A tryptophan, the only one in this putative esterase, sits in a loop at the edge of the site we want to bind. Beside it lies a largely hydrophobic helical surface, bordered by a polar loop. Our starting point is a helical minibinder of 81 residues.

The target: MDDSVQLVLDTMIKGKWKTPAANLIGFKLVEYGEGKAIFKMKVDERHHNPMGSVHGGILCDITDAAMGIAMITTLNKNENFTTINLQINYLRGIKEAELIAEGVVIKRGTNIGYVECNLKDSNDELIAVAQSTCMVIRDKK

The starting binder: DDERVLRALRVALEALERLEEADSPDDEEAREEFEEALQEAADVIYGSSPGGLAQLERIASILGFVSPEAGDEVRREIRRL

Computed backbone of the complex, before any changes:
Amino acid sequence: MDDSVQLVLDTMIKGKWKTPAANLIGFKLVEYGEGKAIFKMKVDERHHNPMGSVHGGILCDITDAAMGIAMITTLNKNENFTTINLQINYLRGIKEAELIAEGVVIKRGTNIGYVECNLKDSNDELIAVAQSTCMVIRDKK
Amino acid sequence: DDERVLRALRVALEALERLEEADSPDDEEAREEFEEALQEAADVIYGSSPGGLAQLERIASILGFVSPEAGDEVRREIRRL
Repeated sequence: MDDSVQLVLDTMIKGKWKTPAANLIGFKLVEYGEGKAIFKMKVDERHHNPMGSVHGGILCDITDAAMGIAMITTLNKNENFTTINLQINYLRGIKEAELIAEGVVIKRGTNIGYVECNLKDSNDELIAVAQSTCMVIRDKK
Repeated sequence: DDERVLRALRVALEALERLEEADSPDDEEAREEFEEALQEAADVIYGSSPGGLAQLERIASILGFVSPEAGDEVRREIRRL
């Protein structure tokens, strides 16, 4: 991972972001390492679907972020990636919780990355699991 | 070189933090400061190595996870280059 990417990630860890959707899409990068990233987000009634549970799209977004950052930490300077496939299984409905998403690169081949994410609450209960297949893209030269 | 890239990027990221912490989303001065700093950082990154566009795409993706508007602004710079 190059130094410019590390500077951006370190800034995200330290920063307090007041985005227009800060309370709704306010997941925060907490930690990153080689092939790993951890995000946290507090969810409550603001995130509910009409049935009174946290919307699955929000769960998908935080797991995608964790897997995306995890994959980014494995890239060389001339590499990027694109997601070919993303799947999520919703295992438990929630109404209010602090969510912890841990993305982990399971295998980083020359051209393909396979990434998984476990989404848990503060009691270590598994809320959802996600996986992603990423294709490595390289600049010529 | 890497040191020049990091200096320019730090200026842009500090400007972004000020923009994101501003009391008003319509703070035109903070927005201009960020856009100018980002343009300079993008030019430096693009010109400093063969992988400059890939670096900018990674930065756009990373920032987009917490600030979609910042990610979009980086992508506008990529299109300009």

Every structure here is computed, and every change in binding is a model's prediction about the interface, not a measurement.

The binder's first helix runs along target L7, V8 and T11 toward that tryptophan, W17, while its third helix reaches across target V8, M12, I69 and I72. Each step mutates the binder and compares the result with the reference, the best design so far.

## Step 1: I62F

Binder I62, in the third helix, nestles among target V8, L9, M12, I69 and I72. Is the I62F variant predicted to bind more tightly or more loosely?

Far more loosely, and the model cannot place it with confidence. A rigid ring probably overfills a space that suits isoleucine. We keep the starting design.

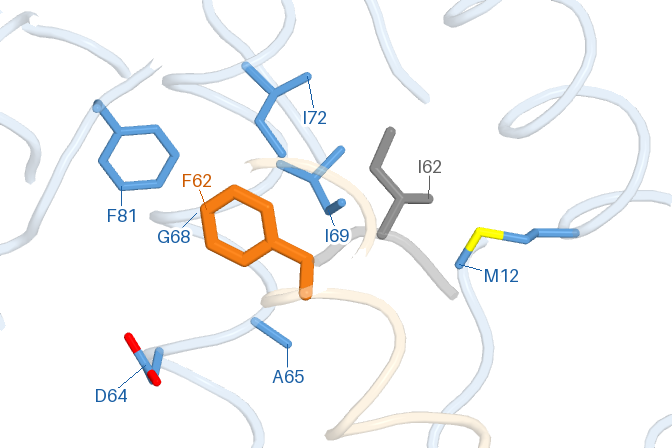
I62F laid onto the earlier design's pose near target M12, I69 and I72, with the old side chain gray, the new one orange and target residues blue. Each close-up shows one of several predicted models, with close polar atoms joined by dashes; the discussion ignores those that don't recur across predictions.

## Step 2: R58K

Binder R58 forms a salt bridge with target D2, touches V5, L75 and K77, and hydrogen-bonds to the backbone of N76, K77 and E79. With R58K, is predicted binding stronger or weaker?

Much stronger. Lysine gives up the salt bridge but keeps the backbone bonds, while binder A54 now meets target N78 and binder E57 bonds to target N80. Its compact charged tip may fit among the loop's carbonyls better than arginine's broad one. This becomes the reference.

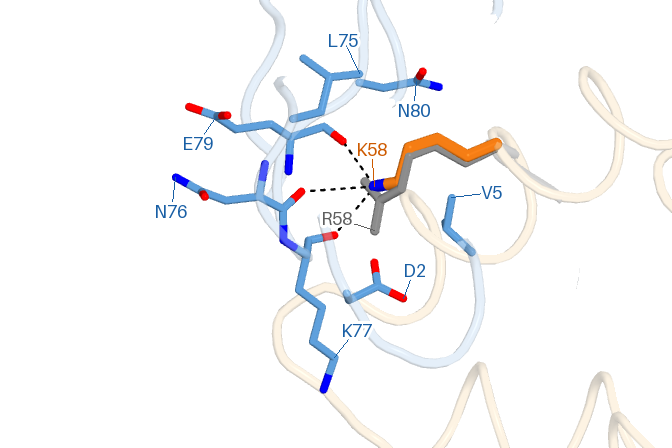
R58K with target D2, V5, N76, K77 and E79.

## Step 3: L63Y

Binder L63 rests against target V8. Does L63Y compromise predicted binding?

Yes, severely, and no reliable complex emerges. Tyrosine may be too bulky to sit where leucine does, so leucine stays.

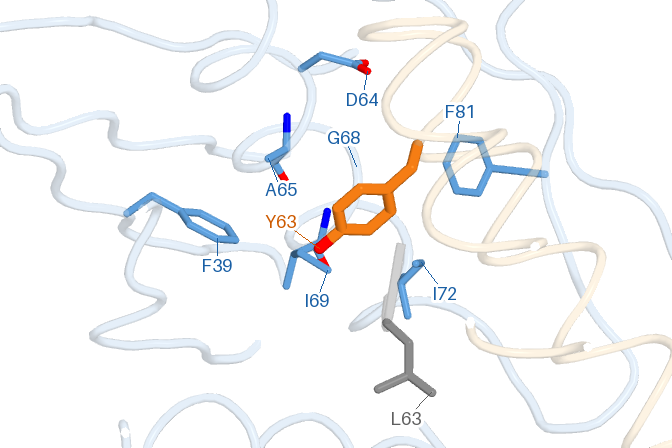
L63Y laid onto the earlier design's pose, with target A65, I69 and I72.

## Step 4: E57Y

Binder E57 makes a hydrogen bond to target N80. Where does E57Y land in the predictions, relative to the reference?

Far below it, with no trustworthy docking. A large ring may suit this polar edge poorly, though there are no dependable contacts to confirm that. We discard it.

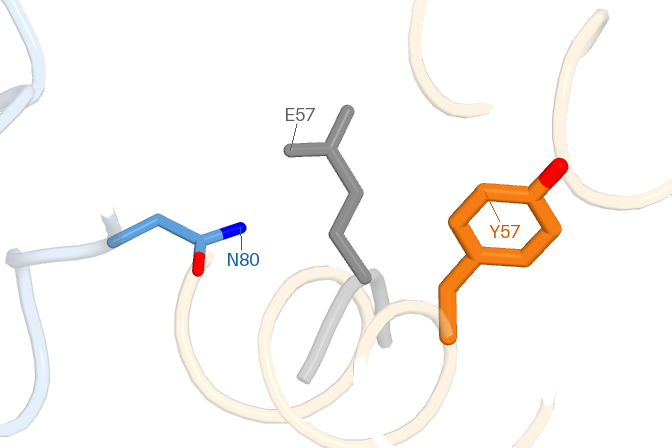
E57Y beside target N80.

## Step 5: E21N

At the end of the first helix, binder E21 uses its backbone to hydrogen-bond with target K18. Should we expect a tighter or a looser binder from E21N?

Tighter, by the prediction. Asparagine bonds to the backbone of target K16. Its amide can donate a hydrogen bond, which glutamate cannot, and that likely helps secure the tryptophan's loop. E21N joins the reference.

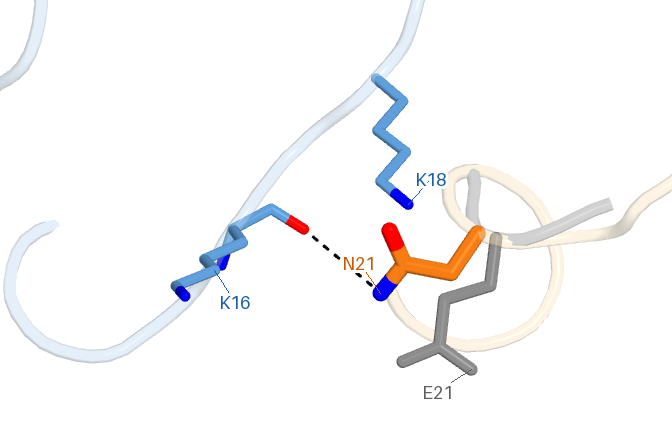
E21N with target K16 and K18.

## Step 6: I59W

Binder I59 is another partner of target V8. Does I59W make modelled binding stronger or weaker?

Weaker. Tryptophan keeps that contact and hydrogen-bonds to target S4, and the binder gains contacts along target G15 to K18. But binder I62 loses touch with target I69, suggesting that the ring nudges the third helix out of its seat. Isoleucine stays.

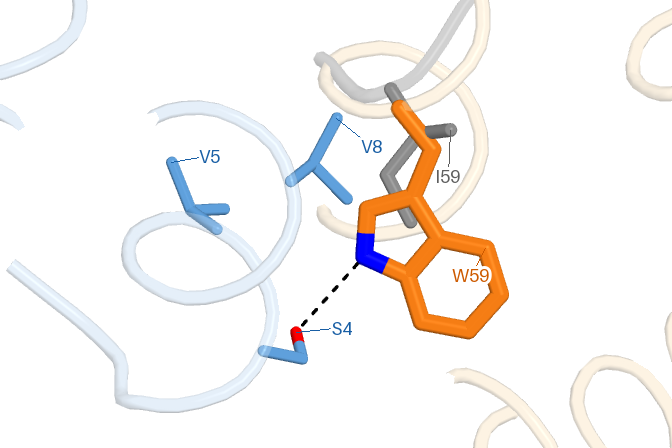
I59W with target S4, V5 and V8.

## Step 7: K58Q

Binder K58 lies against target V5 and L75 and bonds to the backbone of N76, K77 and E79. Is K58Q predicted to compromise binding?

Yes. Glutamine retains most of these contacts but misses the bond to target K77, and the binder's hydrogen bonds to target N80 and D139 also go. A neutral amide probably holds the carbonyls less firmly than a charged amine does. We keep lysine.

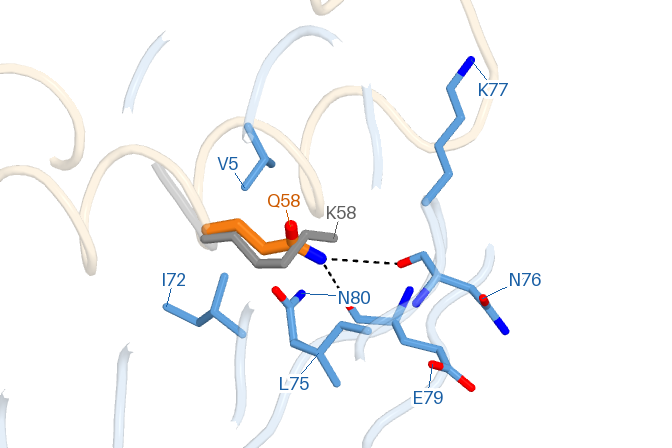
K58Q with target V5, L75, N76, K77 and E79.

## Step 8: G51F

Binder G51, in the loop before the third helix, only grazes target K77, N78 and D139. Where does G51F fall in predicted binding?

On par with the reference. The ring settles against target K77 and N78, and binder D2 gains a salt bridge to K77, but the binder's hydrogen bonds to target D2 and N80 disappear. Gains and losses may cancel, and the reference is unchanged.

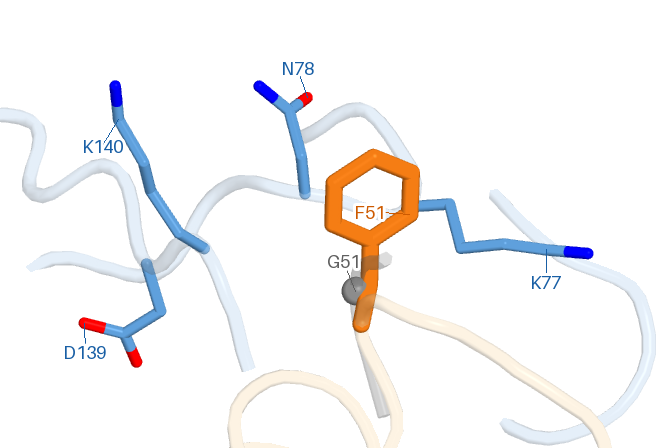
G51F with target K77, N78 and D139.

## Step 9: K58W

Binder K58 still links target V5 and L75 with the loop backbone at N76, K77 and E79. Is K58W a tighter or a looser binder in the model?

Much looser. Tryptophan spreads over more of the target, including D2 and N80, yet of its backbone bonds only the one to E79 survives. Extra surface apparently cannot replace a well-placed charge, so lysine remains.

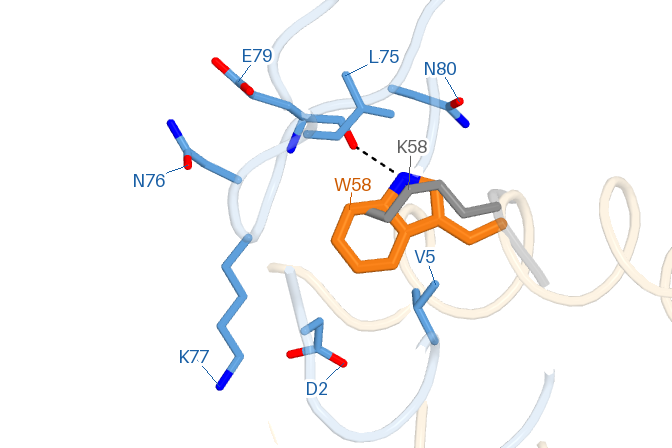
K58W with target D2, V5, L75 and the stretch from N76 to N80.

## Step 10: D2R, E35R, G51F and S61Y

Binder D2 sits near the like charge of target D3, and binder E35, in the second helix, has no lasting target contact. Binder G51 skims target K77, N78 and D139, while binder S61 just reaches target I72. With D2R, E35R, G51F and S61Y together, is predicted binding stronger or weaker?

Stronger. Binder R2 turns the repulsion into a salt bridge with target D3, and binder Y61 covers target G68, I69, I72 and F81. Binder F51 leans on target K77, N78 and D139, while R35 stays clear of the interface. Binder K58 also trades target L75 for I72.

The charge pairing and the newly covered hydrophobic patch are plausible reasons, particularly as G51F alone changed little, but neither is tested separately. All four mutations enter the reference.

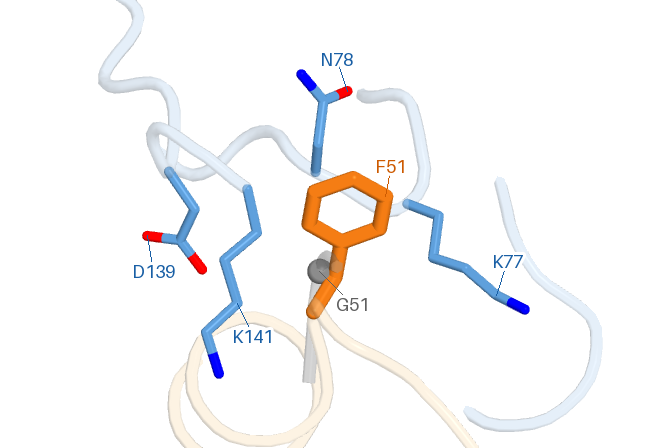
G51F with target K77, N78, D139 and K141.

## Step 11: D23E, P50Y, E57M and K58E

Binder D23 and E57 lightly brush target K18 and N80, respectively, and binder P50 has no consistent partner. Binder K58 touches target V5 and I72 and bonds to the backbone of K77 and E79. Do D23E, P50Y, E57M and K58E together compromise predicted binding?

Yes, badly, leaving the binder's placement uncertain. The charge reversal at position 58 is a suspect, but this step cannot divide the blame. None is kept.

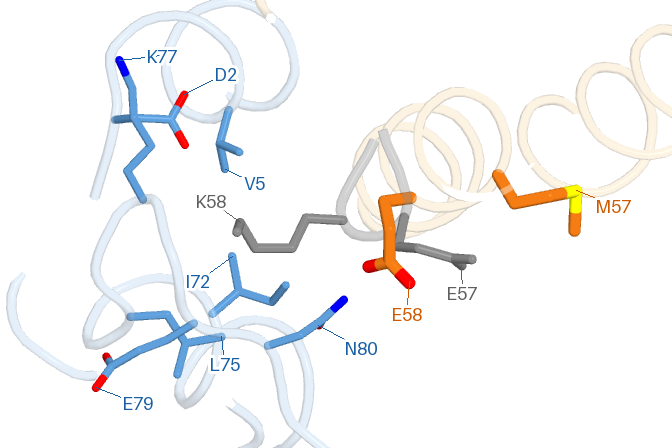
K58E and E57M laid onto the earlier design's pose, near target K77, E79 and N80.

## Step 12: L6I, F51M, Q55I and F65Y

Binder L6 touches target D3 and L7, and binder F51 meets target K77, N78 and D139. Binder Q55 hydrogen-bonds to target D2 and S4 and contacts K77, while binder F65 sits against target F27, A65 and I69. Where does the model put the combination of L6I, F51M, Q55I and F65Y?

Level with the reference, which stays. Binder I6 and Y65 keep the same partners, M51 lets go of target D139, and I55 touches only target D2, without hydrogen bonding. These positions seem tolerant, although opposing effects could be hidden in the group.

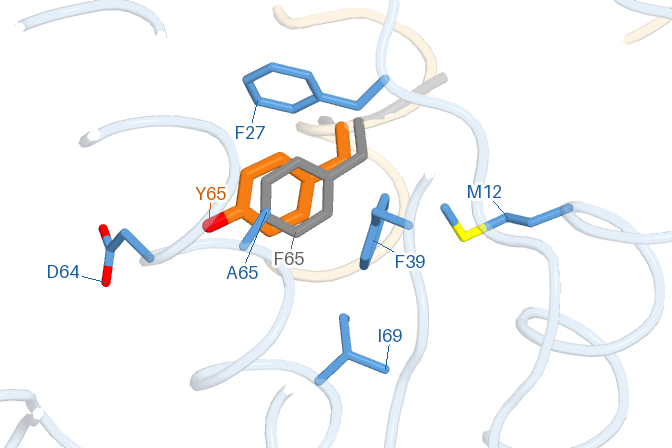
F65Y with target F27, A65 and I69.

## Step 13: F51W

Binder F51 lies along target K77, N78 and D139. Is F51W expected to bind more tightly or more loosely?

Neither, as its predicted affinity roughly matches the reference. Tryptophan holds target K77 and N78 but not D139. This polar rim seems to offer little reward for a bigger ring, and we keep phenylalanine.

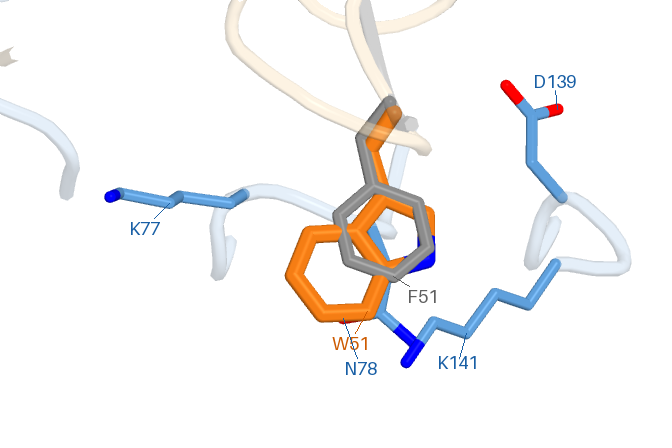
F51W with target K77, N78 and D139.

## Step 14: P50D

The neighboring loop residue, binder P50, makes no regular contact with the target. Does P50D give stronger or weaker binding in the prediction?

Neither, the two are about equal. Aspartate comes just within reach of target K141, but a glancing encounter with a flexible terminal lysine is probably worth little. Proline stays.

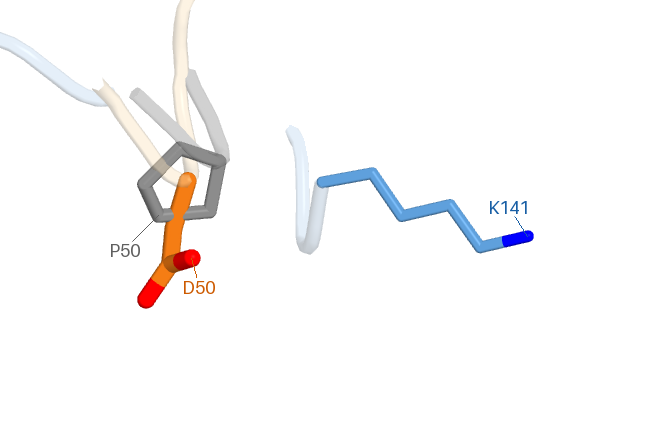
P50D near target K141.

## Step 15: K58Y

Binder K58 sits against target V5 and I72, with its tip bonded to the backbone of K77 and E79. Does K58Y compromise modelled binding?

Yes, heavily, and the model finds no convincing arrangement. Like tryptophan, tyrosine brings bulk without positive charge, a likely mismatch for this loop. It is dropped.

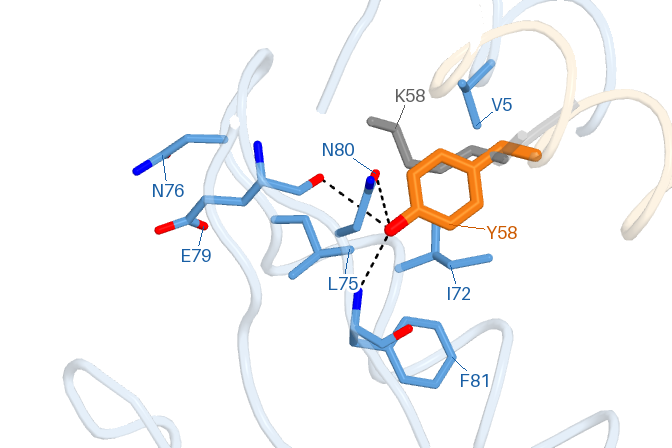
K58Y with target V5, I72, L75 and E79.

## Step 16: K58E

The same binder lysine, bonded to the backbone of target K77 and E79, now becomes glutamate with nothing else changed. Where does K58E land in the predictions?

Far below the reference, without a dependable docking. Glutamate cannot donate hydrogen bonds and would be expected to repel the carbonyl oxygens. This mutation alone is enough to account for the drop in step 11, though it does not clear the others. Lysine stays.

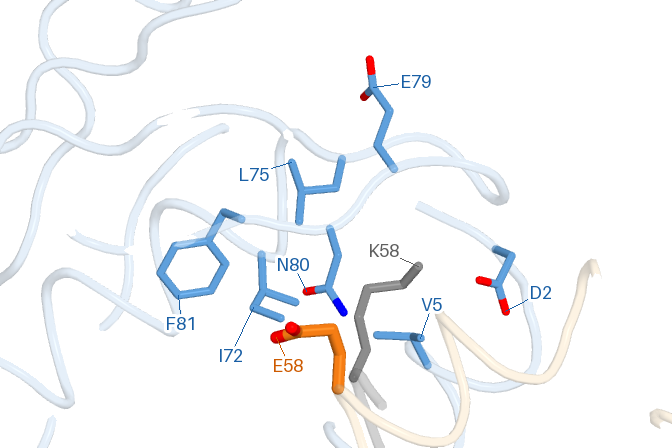
K58E laid onto the earlier design's pose, with target D2, V5, I72 and E79.

## Step 17: L63Y

Binder L63 still touches target V8, but the reference has changed since step 3. Is L63Y now predicted to be a tighter or a looser binder?

Looser, though by less than before. Tyrosine keeps the V8 contact and finds no new partner, while target I72 passes from binder K58 to binder I62. That hints at a small shift of the helix, but the contacts do not clearly explain the loss. We retain leucine.

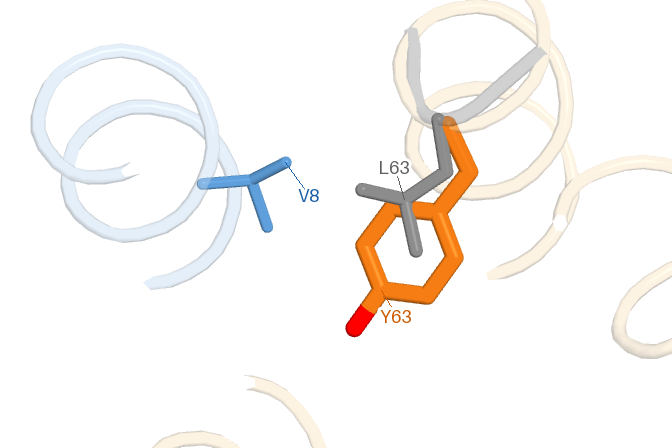
L63Y beside target V8.

## Step 18: V5M

Binder V5, early in the first helix, makes only faint contact with target S4. With V5M, is computed binding stronger or weaker?

About the same. Methionine reaches target S4 more fully and binder K58 gains a salt bridge to target D2, but binder Q55 loses its bond to that aspartate and binder Y61 slips off target I69. It looks like an even trade, and valine stays.

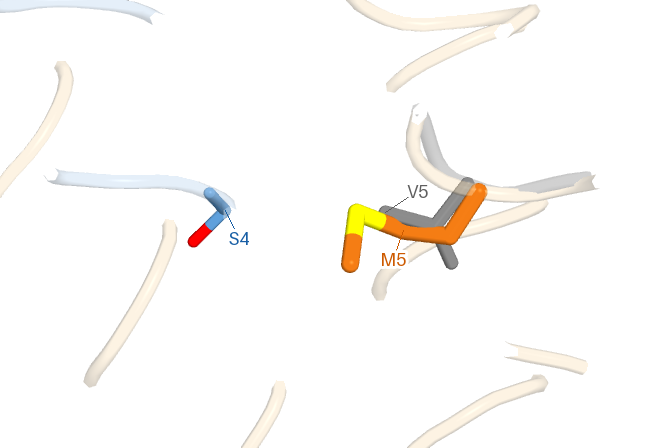
V5M beside target S4.

## Step 19: F65L

Binder F65 contacts target F27, A65 and I69. Does F65L compromise predicted binding?

No, it about matches the reference. Leucine keeps target A65 and I69 but falls short of F27, and binder Q55 loses its bonds to target D2 and S4. Hydrophobic cover here seems to matter more than a ring. The reference stands.

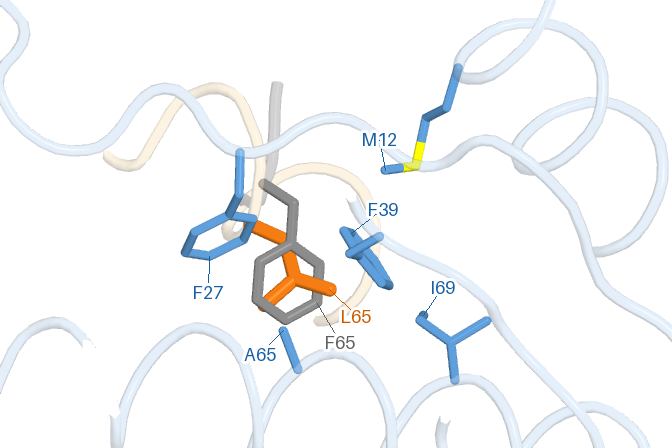
F65L with target F27, A65 and I69.

## What this target wants

The best design carries D2R, E21N, E35R, G51F, R58K and S61Y. It has a confidently modelled interface and is predicted to bind far better than the start.

Its sequence: DRERVLRALRVALEALERLENADSPDDEEAREEFREALQEAADVIYGSSPFGLAQLEKIAYILGFVSPEAGDEVRREIRRL

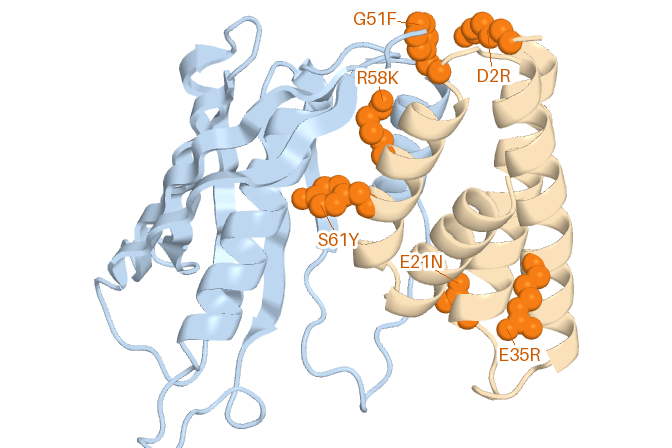
The final complex, with the target pale blue, the binder pale orange and the side chains that differ from the start as orange spheres.

The predictions favor a hydrophobic center of moderately sized side chains. Binder I59, I62 and L63 gather around target V8, and each aromatic replacement tried there fares worse. Binder L6, L9 and L13 line the target's first helix, and L16 and V66 meet target W17, though most of these go untested.

The clearest predicted preference is lysine at binder position 58, offering a compact positive charge to the backbone around target K77 and E79. It outperforms arginine, glutamine, tryptophan, tyrosine and glutamate. At the other end of the site, the model favors asparagine at binder position 21, bonding to the backbone of the tryptophan's loop.

Arginine at binder position 2, opposite target D3, and tyrosine at 61, over target I69, I72 and F81, belong to a favorable combination, with their separate shares unknown. Binder positions 5, 50, 51 and 65 tolerate the replacements tried, without predicted gain.

The predictions argue against rings at binder positions 57, 58, 59, 62 and 63, and against giving up the positive charge at 58. Touching more of this target is not enough: the side chain's size and chemistry have to suit the spot.